# Reading a nanobody interface on YutF

The starting design is a nanobody that sets all three CDR loops against YutF, a putative hydrolase from Acidimicrobiaceae.

Target: MQWLIDLDGVVWKMDTPIEGSVDAIARLRSLGHELHFVTNNSSLSRDQYLEKLARLGIKAIREEIITSAMAAATLVRSGDRVLAIGERGLLEELEAVGAELVVPNSLEDAEGVDCVVLGWYRQFSYSDMSNACVAIRSGARFIATNADPTYPLERLVVPGTGALVASVATATGAQPIVAGKPEDPMVKLLKPLLTADTIMVGDRLSTDGRFAARLGVDFGLVSSGIREEHDPGIPVSLHAASLAAVVEMRIG

Starting nanobody: EVQLVESGGGLVQPGGSLRLSCAASGFDDILDNMSWVRQAPGKGLEWVATIDGIFNVGDYVDSVKGRFTISRDNAKKSLYLQMNSLRAEDTAVYYCARGAYPDLKLDYRGQGTLVTVSS

Here is the predicted structure of the unmutated complex.
């Protein structure tokens, strides 16, 4: 069968593997199951994800990794002039589709870009916000990789992409097209890959659960990551402590 | 105030190894990407490697991939560059920096450490 697996809160927390997840993935591979890693994080390139997976003992290929940066890039055309506000993963996917990345030297340089693409960006500044505002007010399309309001660290919570989006949305009165889970660009990216027997495993009802529902696949909810309130409007096929527990319940 | 202090440079023969260190203070480095950059005599700055603070993943310029390894110790607030199979073209002053190329916001303020690769 096919497994769509979130990374953060399912495979690892930051740099620490979640107990049993590495072995569960290895078991699925040994039994010939198909895997895809589906993440709303746009910071790492697919090659960087491969290196992190390999360091944790997980064999993967580049084609198994699906990111919100890839989803955002599907909304961009070759030759578009793009104001990209984000990290390496986003920049690489935009360049791969033929975007011309604009690096403004002044606010006037932001006029006339075709779109603003906003991802999680730890060095986000008032200058970035100002450039985005000028571009969008001048007619640029507004695209965000995801809308998560927060990013959990080990003991602290910091702003997620949604907070950066809110700052630009407030200044422009515009709302972005959101590309990542559970939104249509990511759904459209995954649907051609689906098989008849697919399960999505994730830790968030609001993203992973809704994504599974929009794909029409089973959803395995794990409690190894973020805690969200129950939402009876989002189907949950399996509920377990971890990826390893979901795998044991599903395949024995 | 951010302070970055590089050390570990020296004279080494081609094919040799060196390990550079950078002591970082004055900022919370869990959110920061950290990089090594270098400046060869008479040349501009070249990005060498970056390591992510949250994901702990390294990235390298093609000319050093497979030879250099970037690492960090967040508890000691230290950044390292293990340089193996050194070549004459690796001769440069090496600086550690806050930030990640290509985001164009690299912030480096140390004096650097000189690496000379010569027979």
């Amino acid at each position: 069968m096919q497994w769509l697996i979130d990374l953060d809160g399912v495979v690892w927390k930051m740099d620490t593997p979640i107990e049993g997840s590495v072995d569960a993935i290895a078991r699925l591979r040994s039994l010939g199951h198909e895997l895809h890693f589906v993440t709303n994080n746009s910071s790492l390139s697919r090659d960087q994800y491969l290196e992190k997976l390999a360091r944790l003992g997980i064999k993967a290929i580049r084609e198994e990794i699906i990111t919100s940066a890839m989803a955002a890039a599907t909304l961009v055309r070759s030759g578009d002039r793009v104001l990209a506000i984000g990290e390496r993963g986003l920049l690489e996917e935009l360049e791969a589709v033929g975007a011309e990345l604009v690096v403004p030297n002044s606010l006037e340089d932001a006029e006339g870009v075709d779109c603003v693409v906003l991802g999680w960006y730890r060095q986000f500044s008032y200058s970035d916000m100002s450039n985005a505002c000028v571009a969008i007010r001048s007619g640029a399309r507004f695209i965000a990789t995801n809308a998560d309001p927060t990013y959990p660290l080990e003991r602290l919570v910091v702003p997620g992409t949604g907070a950066l989006v809110a700052s630009v949305a407030t200044a422009t009165g515009a709302q972005p097209i959101v590309a990542g889970k559970p939104e249509d660009p990511m759904v459209k990216l995954l649907k051609p890959l689906l098989t008849a027997d697919t399960i999505m495993v994730g830790d968030r009802l609001s993203t992973d659960g809704r994504f599974a529902a929009r794909l029409g696949v089973d959803f395995g909810l794990v409690s190894s990551g973020i805690r969200e309130e129950h939402d009876p409007g989002i189907p949950v096929s399996l509920h377990a402590a971890s990826l390893a527990a979901v795998v044991e319940m599903r395949i024995g | 105030e951010v302070q970055l202090v590089e050390s570990g440079g020296g004279l080494v023969q081609p094919g040799g190894s060196l390990r550079l260190s950078c002591a970082a203070s004055g900022f919370d480095d869990i959110l920061d990407n950290m990089s090594w950059v270098r400046q060869a005599p008479g040349k501009g700055l070249e990005w060498v490697a970056t390591i992510d603070g949250i994901f702990n993943v390294g990235d390298y310029v093609d000319s050093v991939k497979g030879r250099f390894t970037i690492s960090r110790d967040n508890a000691k607030k230290s950044l390292y560059l293990q340089m193996n199979s050194l070549r004459a073209e690796d001769t440069a002053v090496y600086y550690c920096a806050r930030g990640a190329y290509p985001d164009l916001k690299l912030d480096y303020r140390g004096q650097g450490t000189l690496v000379t690769v010569s027979s």

Every structure and outcome here is a computational prediction, not a measurement. Numbering is sequential along each chain and follows no antibody scheme.

In CDR1, Ile30 and Leu31 rest on target Met14, Leu153 and Val158. CDR2 puts Ile54 and Phe55 against target Trp120 and Tyr151, while its Asp52 and Asp59 form salt bridges with target Arg122 and Arg88. From CDR3, Lys105 reaches target Gln123, Ser125 and Asp128.

Each mutant is compared with the parent, the best design so far. Its mutations carry forward only if it ranks better.

## CDR2 and its neighboring loops

The first mutant combines N56E and V57D. Asn56 hydrogen-bonds to target Asp15, and Val57 leans on target Gln48 and Lys52. It ranks worse, and cannot be placed reliably on the target. Repulsion from target Asp15 is plausible, but there are no contacts to check.

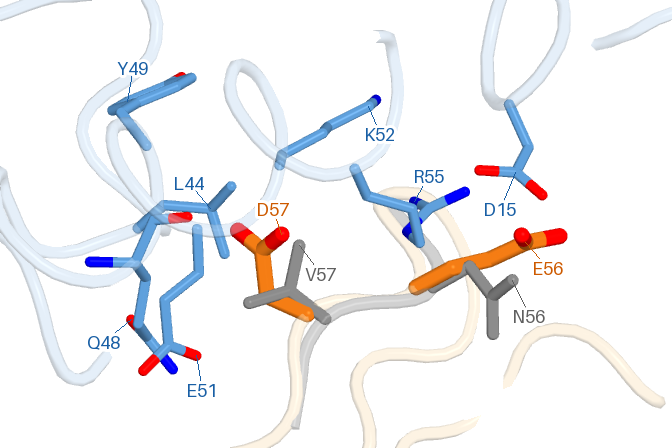
N56E and V57D laid onto the parent's pose, with old side chains gray, new ones orange, and target residues including Asp15, Gln48 and Lys52 blue. Each close-up shows one of several predicted models, with close polar atoms joined by dashes; the description keeps to bonds found in a majority of the models.

Next come D32F and F55D. Asp32 has no steady partner, while Phe55 lies among target Asn41, Ser43, Leu44, Trp120 and Tyr151. The pair ranks better and becomes the parent. Phe32 finds no steady partner either, but Asp55 stays on target Leu44 and forms a salt bridge with target Lys52. That pairing may outweigh the lost aromatic packing and binder Asn56's lost bond to target Asp15, though neither mutation is tested alone.

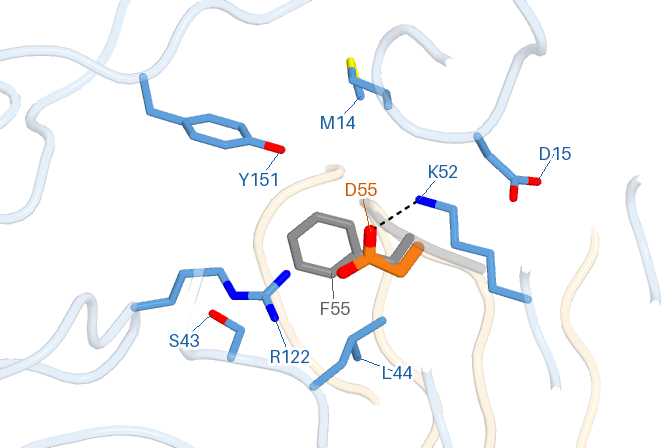
F55D beside target Leu44, Lys52 and Tyr151.

D55H, Y101Q and D103R replace that bridging aspartate, a tyrosine grazing target Arg88, and an aspartate now without steady contact. This mutant also ranks better, so all three are kept. His55 hydrogen-bonds to target Lys52, Gln101 remains peripheral, and Arg103 lies against target Val103. Binder Asn33 also gains a hydrogen bond to target Arg122. Any of these changes could contribute.

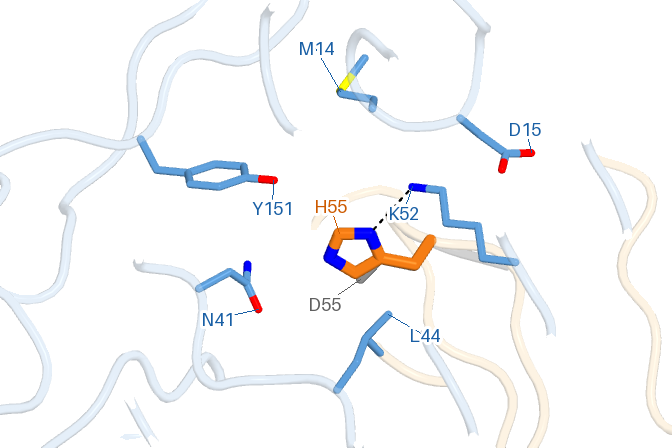
D55H near target Asp15, Leu44 and Lys52.

## Around target Arg122

N33D puts a charge on the residue that hydrogen-bonds to target Arg122. The result ranks worse. Asp33 makes a salt bridge to that arginine, but binder Ala100 and Lys105 lose backbone hydrogen bonds to target Gln123, which CDR1 now touches. The local gain seems to come at CDR3's expense.

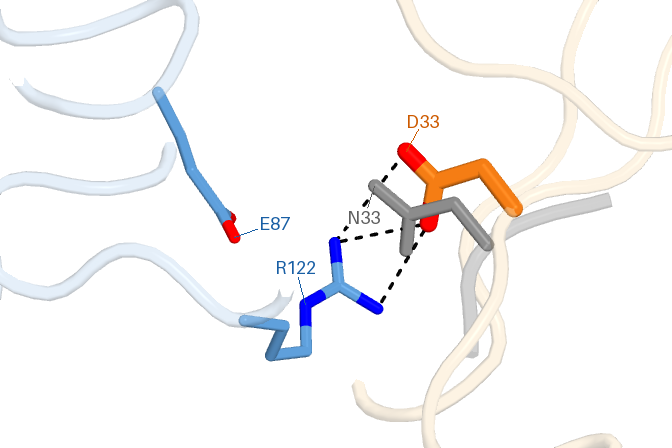
N33D with target Glu87 and Arg122.

D52E, H55D and K105R alter the residues that meet target Arg122, Lys52 and the Gln123, Ser125 and Asp128 cluster, respectively. Together they rank worse. Glu52 keeps its salt bridge and Asp55 forms one, but Arg105 holds nothing steadily. That loss is the likeliest cause, suggesting that positive charge alone is insufficient there.

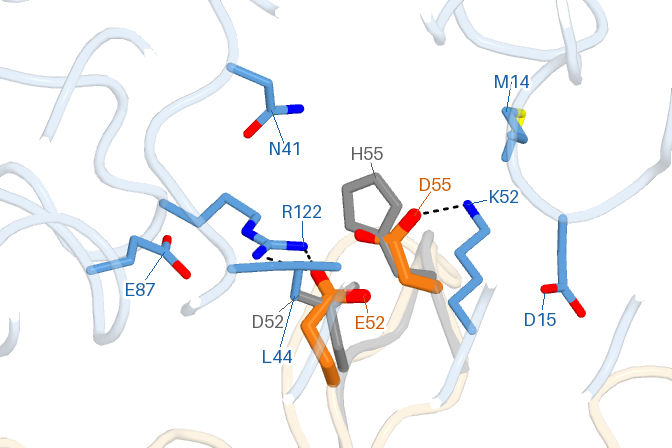
H55D and D52E among target Leu44, Lys52, Glu87 and Arg122.

I30N swaps an isoleucine touching target Met14 for a small polar residue. It ranks better and carries forward. Asn30 has no steady contact, but neighboring Leu31 now settles against target Trp120 and Arg122, with a backbone hydrogen bond to the latter. Releasing one contact may let CDR1 sit more favorably.

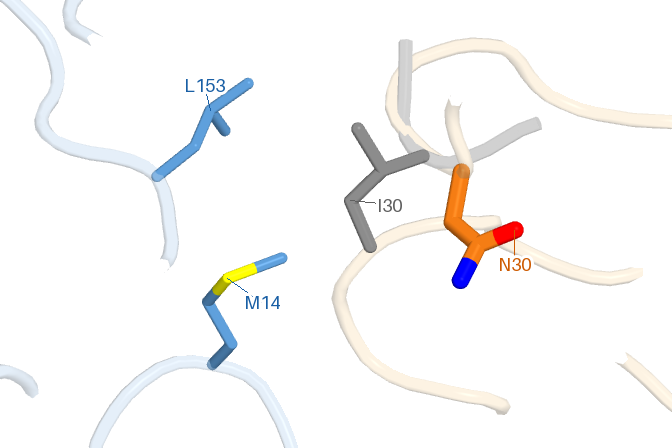
I30N near target Met14 and Leu153.

## CDR2 between the aromatic patch and the helix

I54Y and G58Q enlarge two CDR2 residues. Ile54 nestles against target Met14, Trp120 and Tyr151, and Gly58 skims target Gln48 and Glu51. The mutant ranks worse. Tyr54 trades target Tyr151 for Leu153, Gln58 adds little, and binder Asn33 loses its bond to target Arg122. The ring may fit this patch less well.

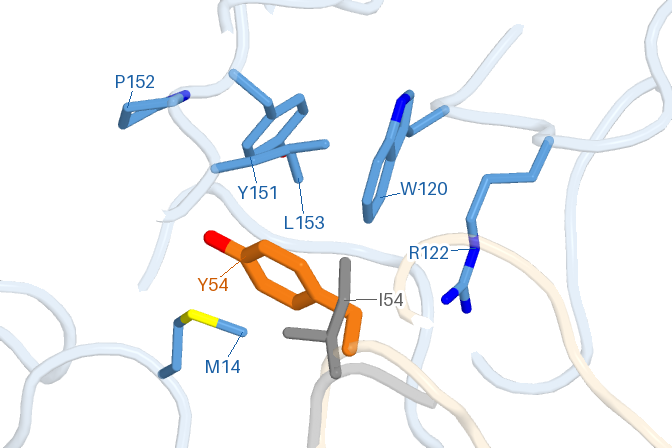
I54Y against target Met14, Trp120, Tyr151 and Leu153.

H55F, G58T and R103N change the histidine bonded to target Lys52, the same glycine, and the arginine on target Val103. This combination ranks worse too. Phe55 returns to the aromatic patch and leaves the lysine, while Thr58 and Asn103 make only glancing contact. Binder Leu31 loses target Trp120 and Val158, so the ring may compete with CDR1.

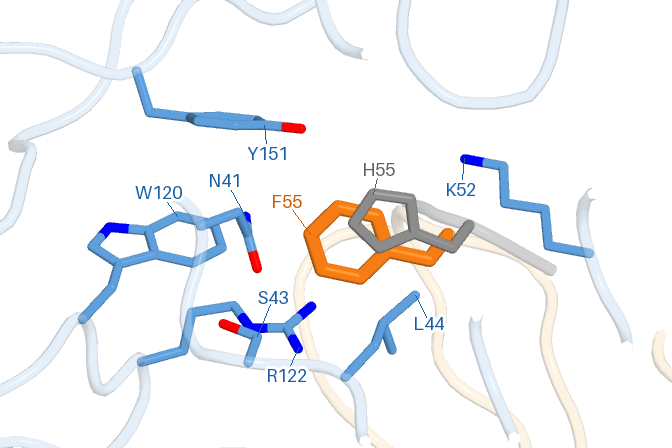
H55F among target Leu44, Lys52, Trp120 and Tyr151.

D52E and N56S modify the partners of target Arg122 and Asp15. The ranking is about the same, and the parent stays. Glu52 preserves the salt bridge, and Ser56 keeps a backbone bond to target Arg55 while losing Asp15. New contacts from binder Arg103 to target Ala84 and Leu91 may compensate.

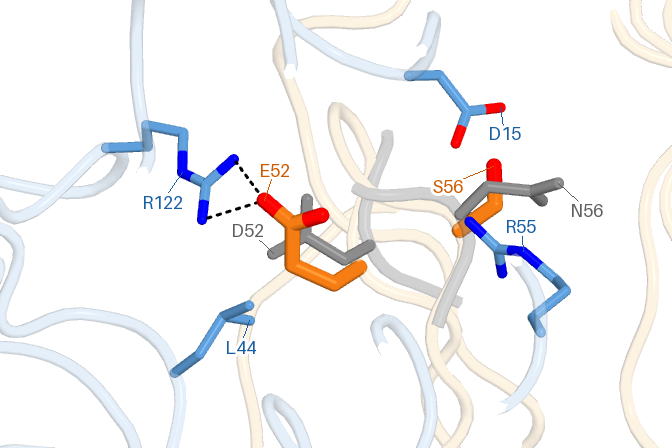
D52E and N56S with target Asp15, Leu44, Arg55 and Arg122.

## CDR3 at target Gln123

G99M and K105S replace a glycine that brushes target Gln123 and the lysine bonded to target Gln123, Ser125 and Asp128. The pair ranks far worse. Met99 adds bulk without gaining contact, and Ser105, short and uncharged, keeps none of the lysine's interactions. Both could be costly.

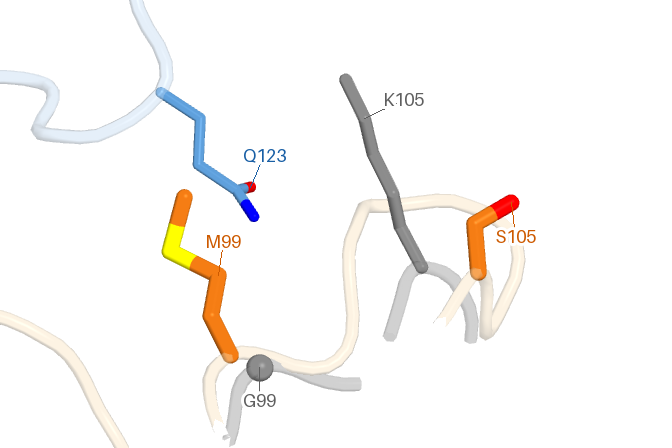
K105S and G99M near target Gln123, with the parent laid onto the mutant's pose.

K105M changes that lysine alone, keeping a long side chain but removing its charged tip. It ranks worse. Met105 has no steady partner, and binder Arg103 takes over bonds to target Gln123, Ser125 and Asp128. The site appears to favor a positive hydrogen-bond donor, and the substitute seems not to make up the loss.

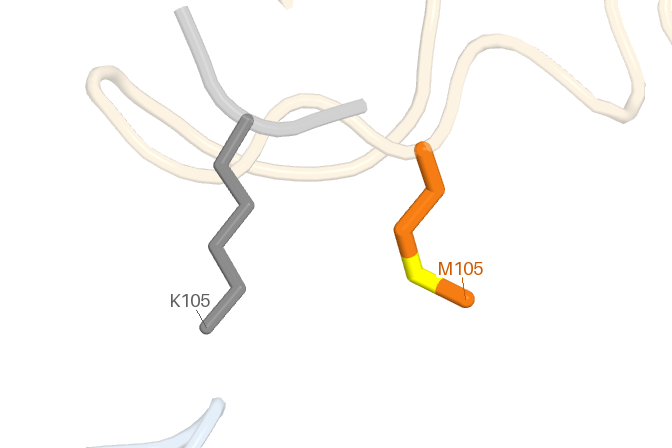
K105M, with the parent laid onto the mutant's pose and no target residue near enough to draw.

## Across the CDR2 face

I54W, N56H and R103Y put rings at positions touching the target's aromatic patch, Asp15 and Val103, respectively. The mutant ranks far worse. His56 still bonds to the aspartate, Tyr103 gains contacts, and Trp54 spreads onto target Arg122, Leu153 and Val158. Meanwhile binder Leu31 loses target Trp120 and Arg122, suggesting that tryptophan takes space CDR1 needs.

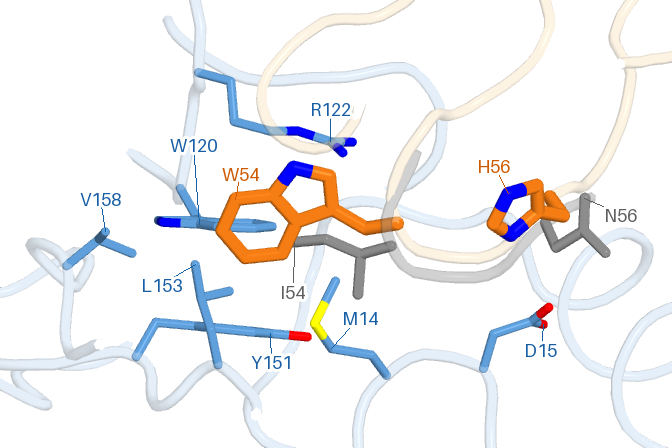
I54W and N56H beside target Asp15, Trp120, Arg122 and Tyr151.

H55F now appears alone, replacing the histidine that meets target Leu44 and Lys52. It ranks worse than the parent. Phe55 leaves the lysine for target Ser43 and Trp120, binder Leu31 loses that tryptophan, and binder Asn33 loses its bond to target Arg122. This supports the idea that a polar residue facing the lysine leaves room for CDR1.

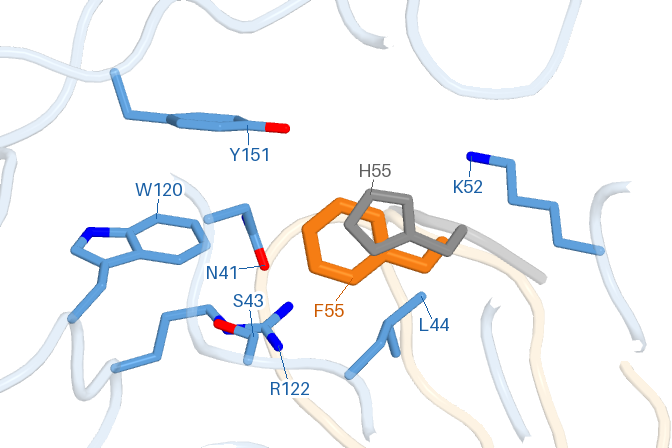
H55F with target Ser43, Leu44, Lys52 and Trp120.

D52L and G58P remove the acid paired with target Arg122 and the flexible glycine near target Gln48 and Glu51. A worse ranking follows. Both new residues only graze the target, and the salt bridge is gone, although binder Gly53 gains a backbone bond to the arginine. Lost charge or a stiffened loop could be responsible.

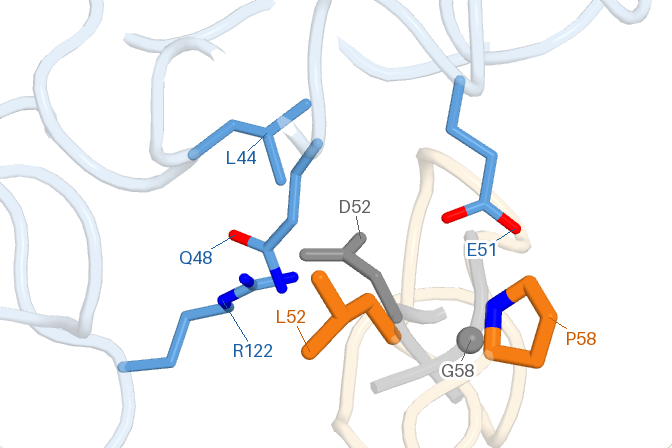
D52L and G58P near target Leu44, Gln48, Glu51 and Arg122.

L31E, D52Y and R103D span all three loops. Leu31 sits among target Trp120, Arg122, Leu153 and Val158, Asp52 pairs with that arginine, and Arg103 touches target Val103. The trio ranks far worse, with no dependable placement. Putting charge into a largely hydrophobic site while removing a salt bridge is a plausible, unconfirmed cause.

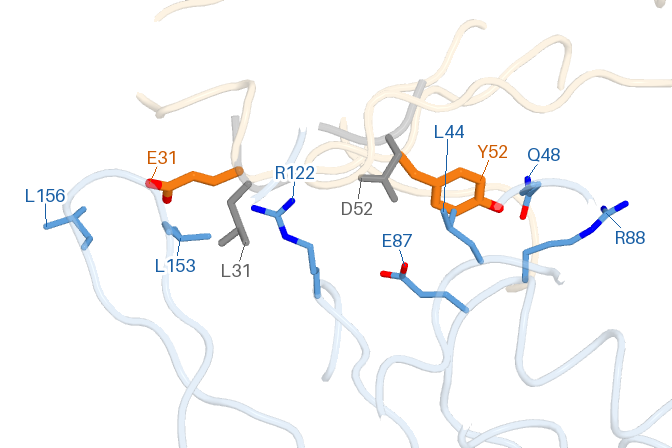
L31E and D52Y with target Leu44, Glu87, Arg122 and Leu153.

V57Y enlarges the valine resting on target Gln48 and Lys52. This single mutation ranks far worse. Tyr57 gains a hydrogen bond to target Glu51 but leaves Lys52, and binder Phe32 loses a contact it has by now made with target Arg122. The helix surface probably suits a compact side chain.

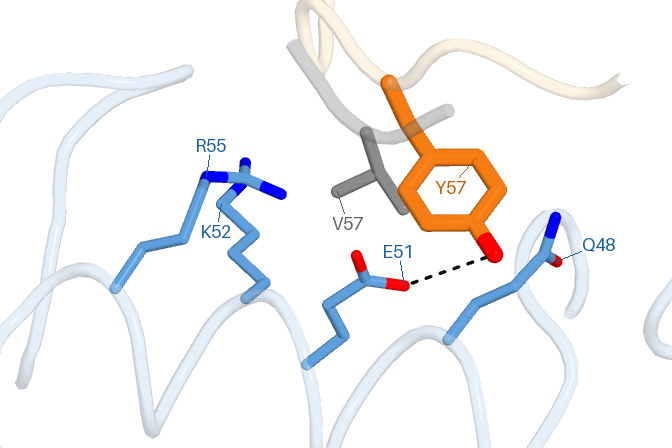
V57Y along target Gln48, Glu51, Lys52 and Arg55.

## The base of CDR3

G99L adds a side chain where glycine lightly meets target Gln123. It ranks far worse. Leu99 gains no contact, binder Lys105 loses its hydrogen bonds with that glutamine, and binder Pro102 leaves target Leu91. Glycine's size or flexibility probably lets CDR3 take the shape these contacts require.

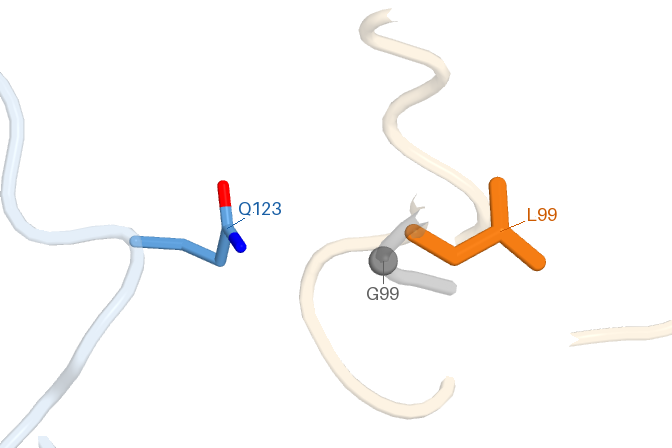
G99L beside target Gln123.

## What YutF wants from a binder

The best design carries I30N, D32F, F55H, Y101Q and D103R. It ranks far better than the start, and its interface is predicted with moderate confidence.

Final nanobody: EVQLVESGGGLVQPGGSLRLSCAASGFDDNLFNMSWVRQAPGKGLEWVATIDGIHNVGDYVDSVKGRFTISRDNAKKSLYLQMNSLRAEDTAVYYCARGAQPRLKLDYRGQGTLVTVSS

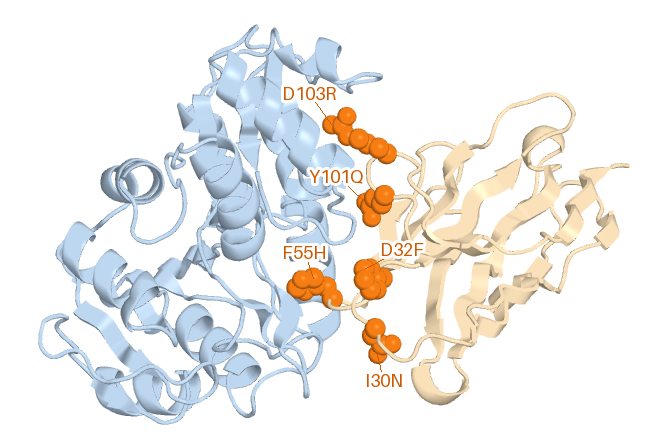
The final complex, with the target pale blue, the binder pale orange, and side chains that differ from the start as orange spheres.

The predictions favor moderate-sized hydrophobic residues, binder Leu31 and Ile54, sharing the patch around target Trp120, with polar Asn30 alongside. Target Arg122 is best served by an acid at binder position 52 and a neutral Asn33. Toward target Lys52, they favor a polar residue such as histidine at binder position 55 and a compact valine at 57. In CDR3, they favor Lys105 for target Gln123, Ser125 and Asp128, supported by Gly99.

They disfavor bulk at binder positions 57 and 99, phenylalanine at 55, replacing Lys105 and, less certainly, large rings at 54. On this surface, a new contact often fails to improve predicted binding when a neighboring loop gives up its own.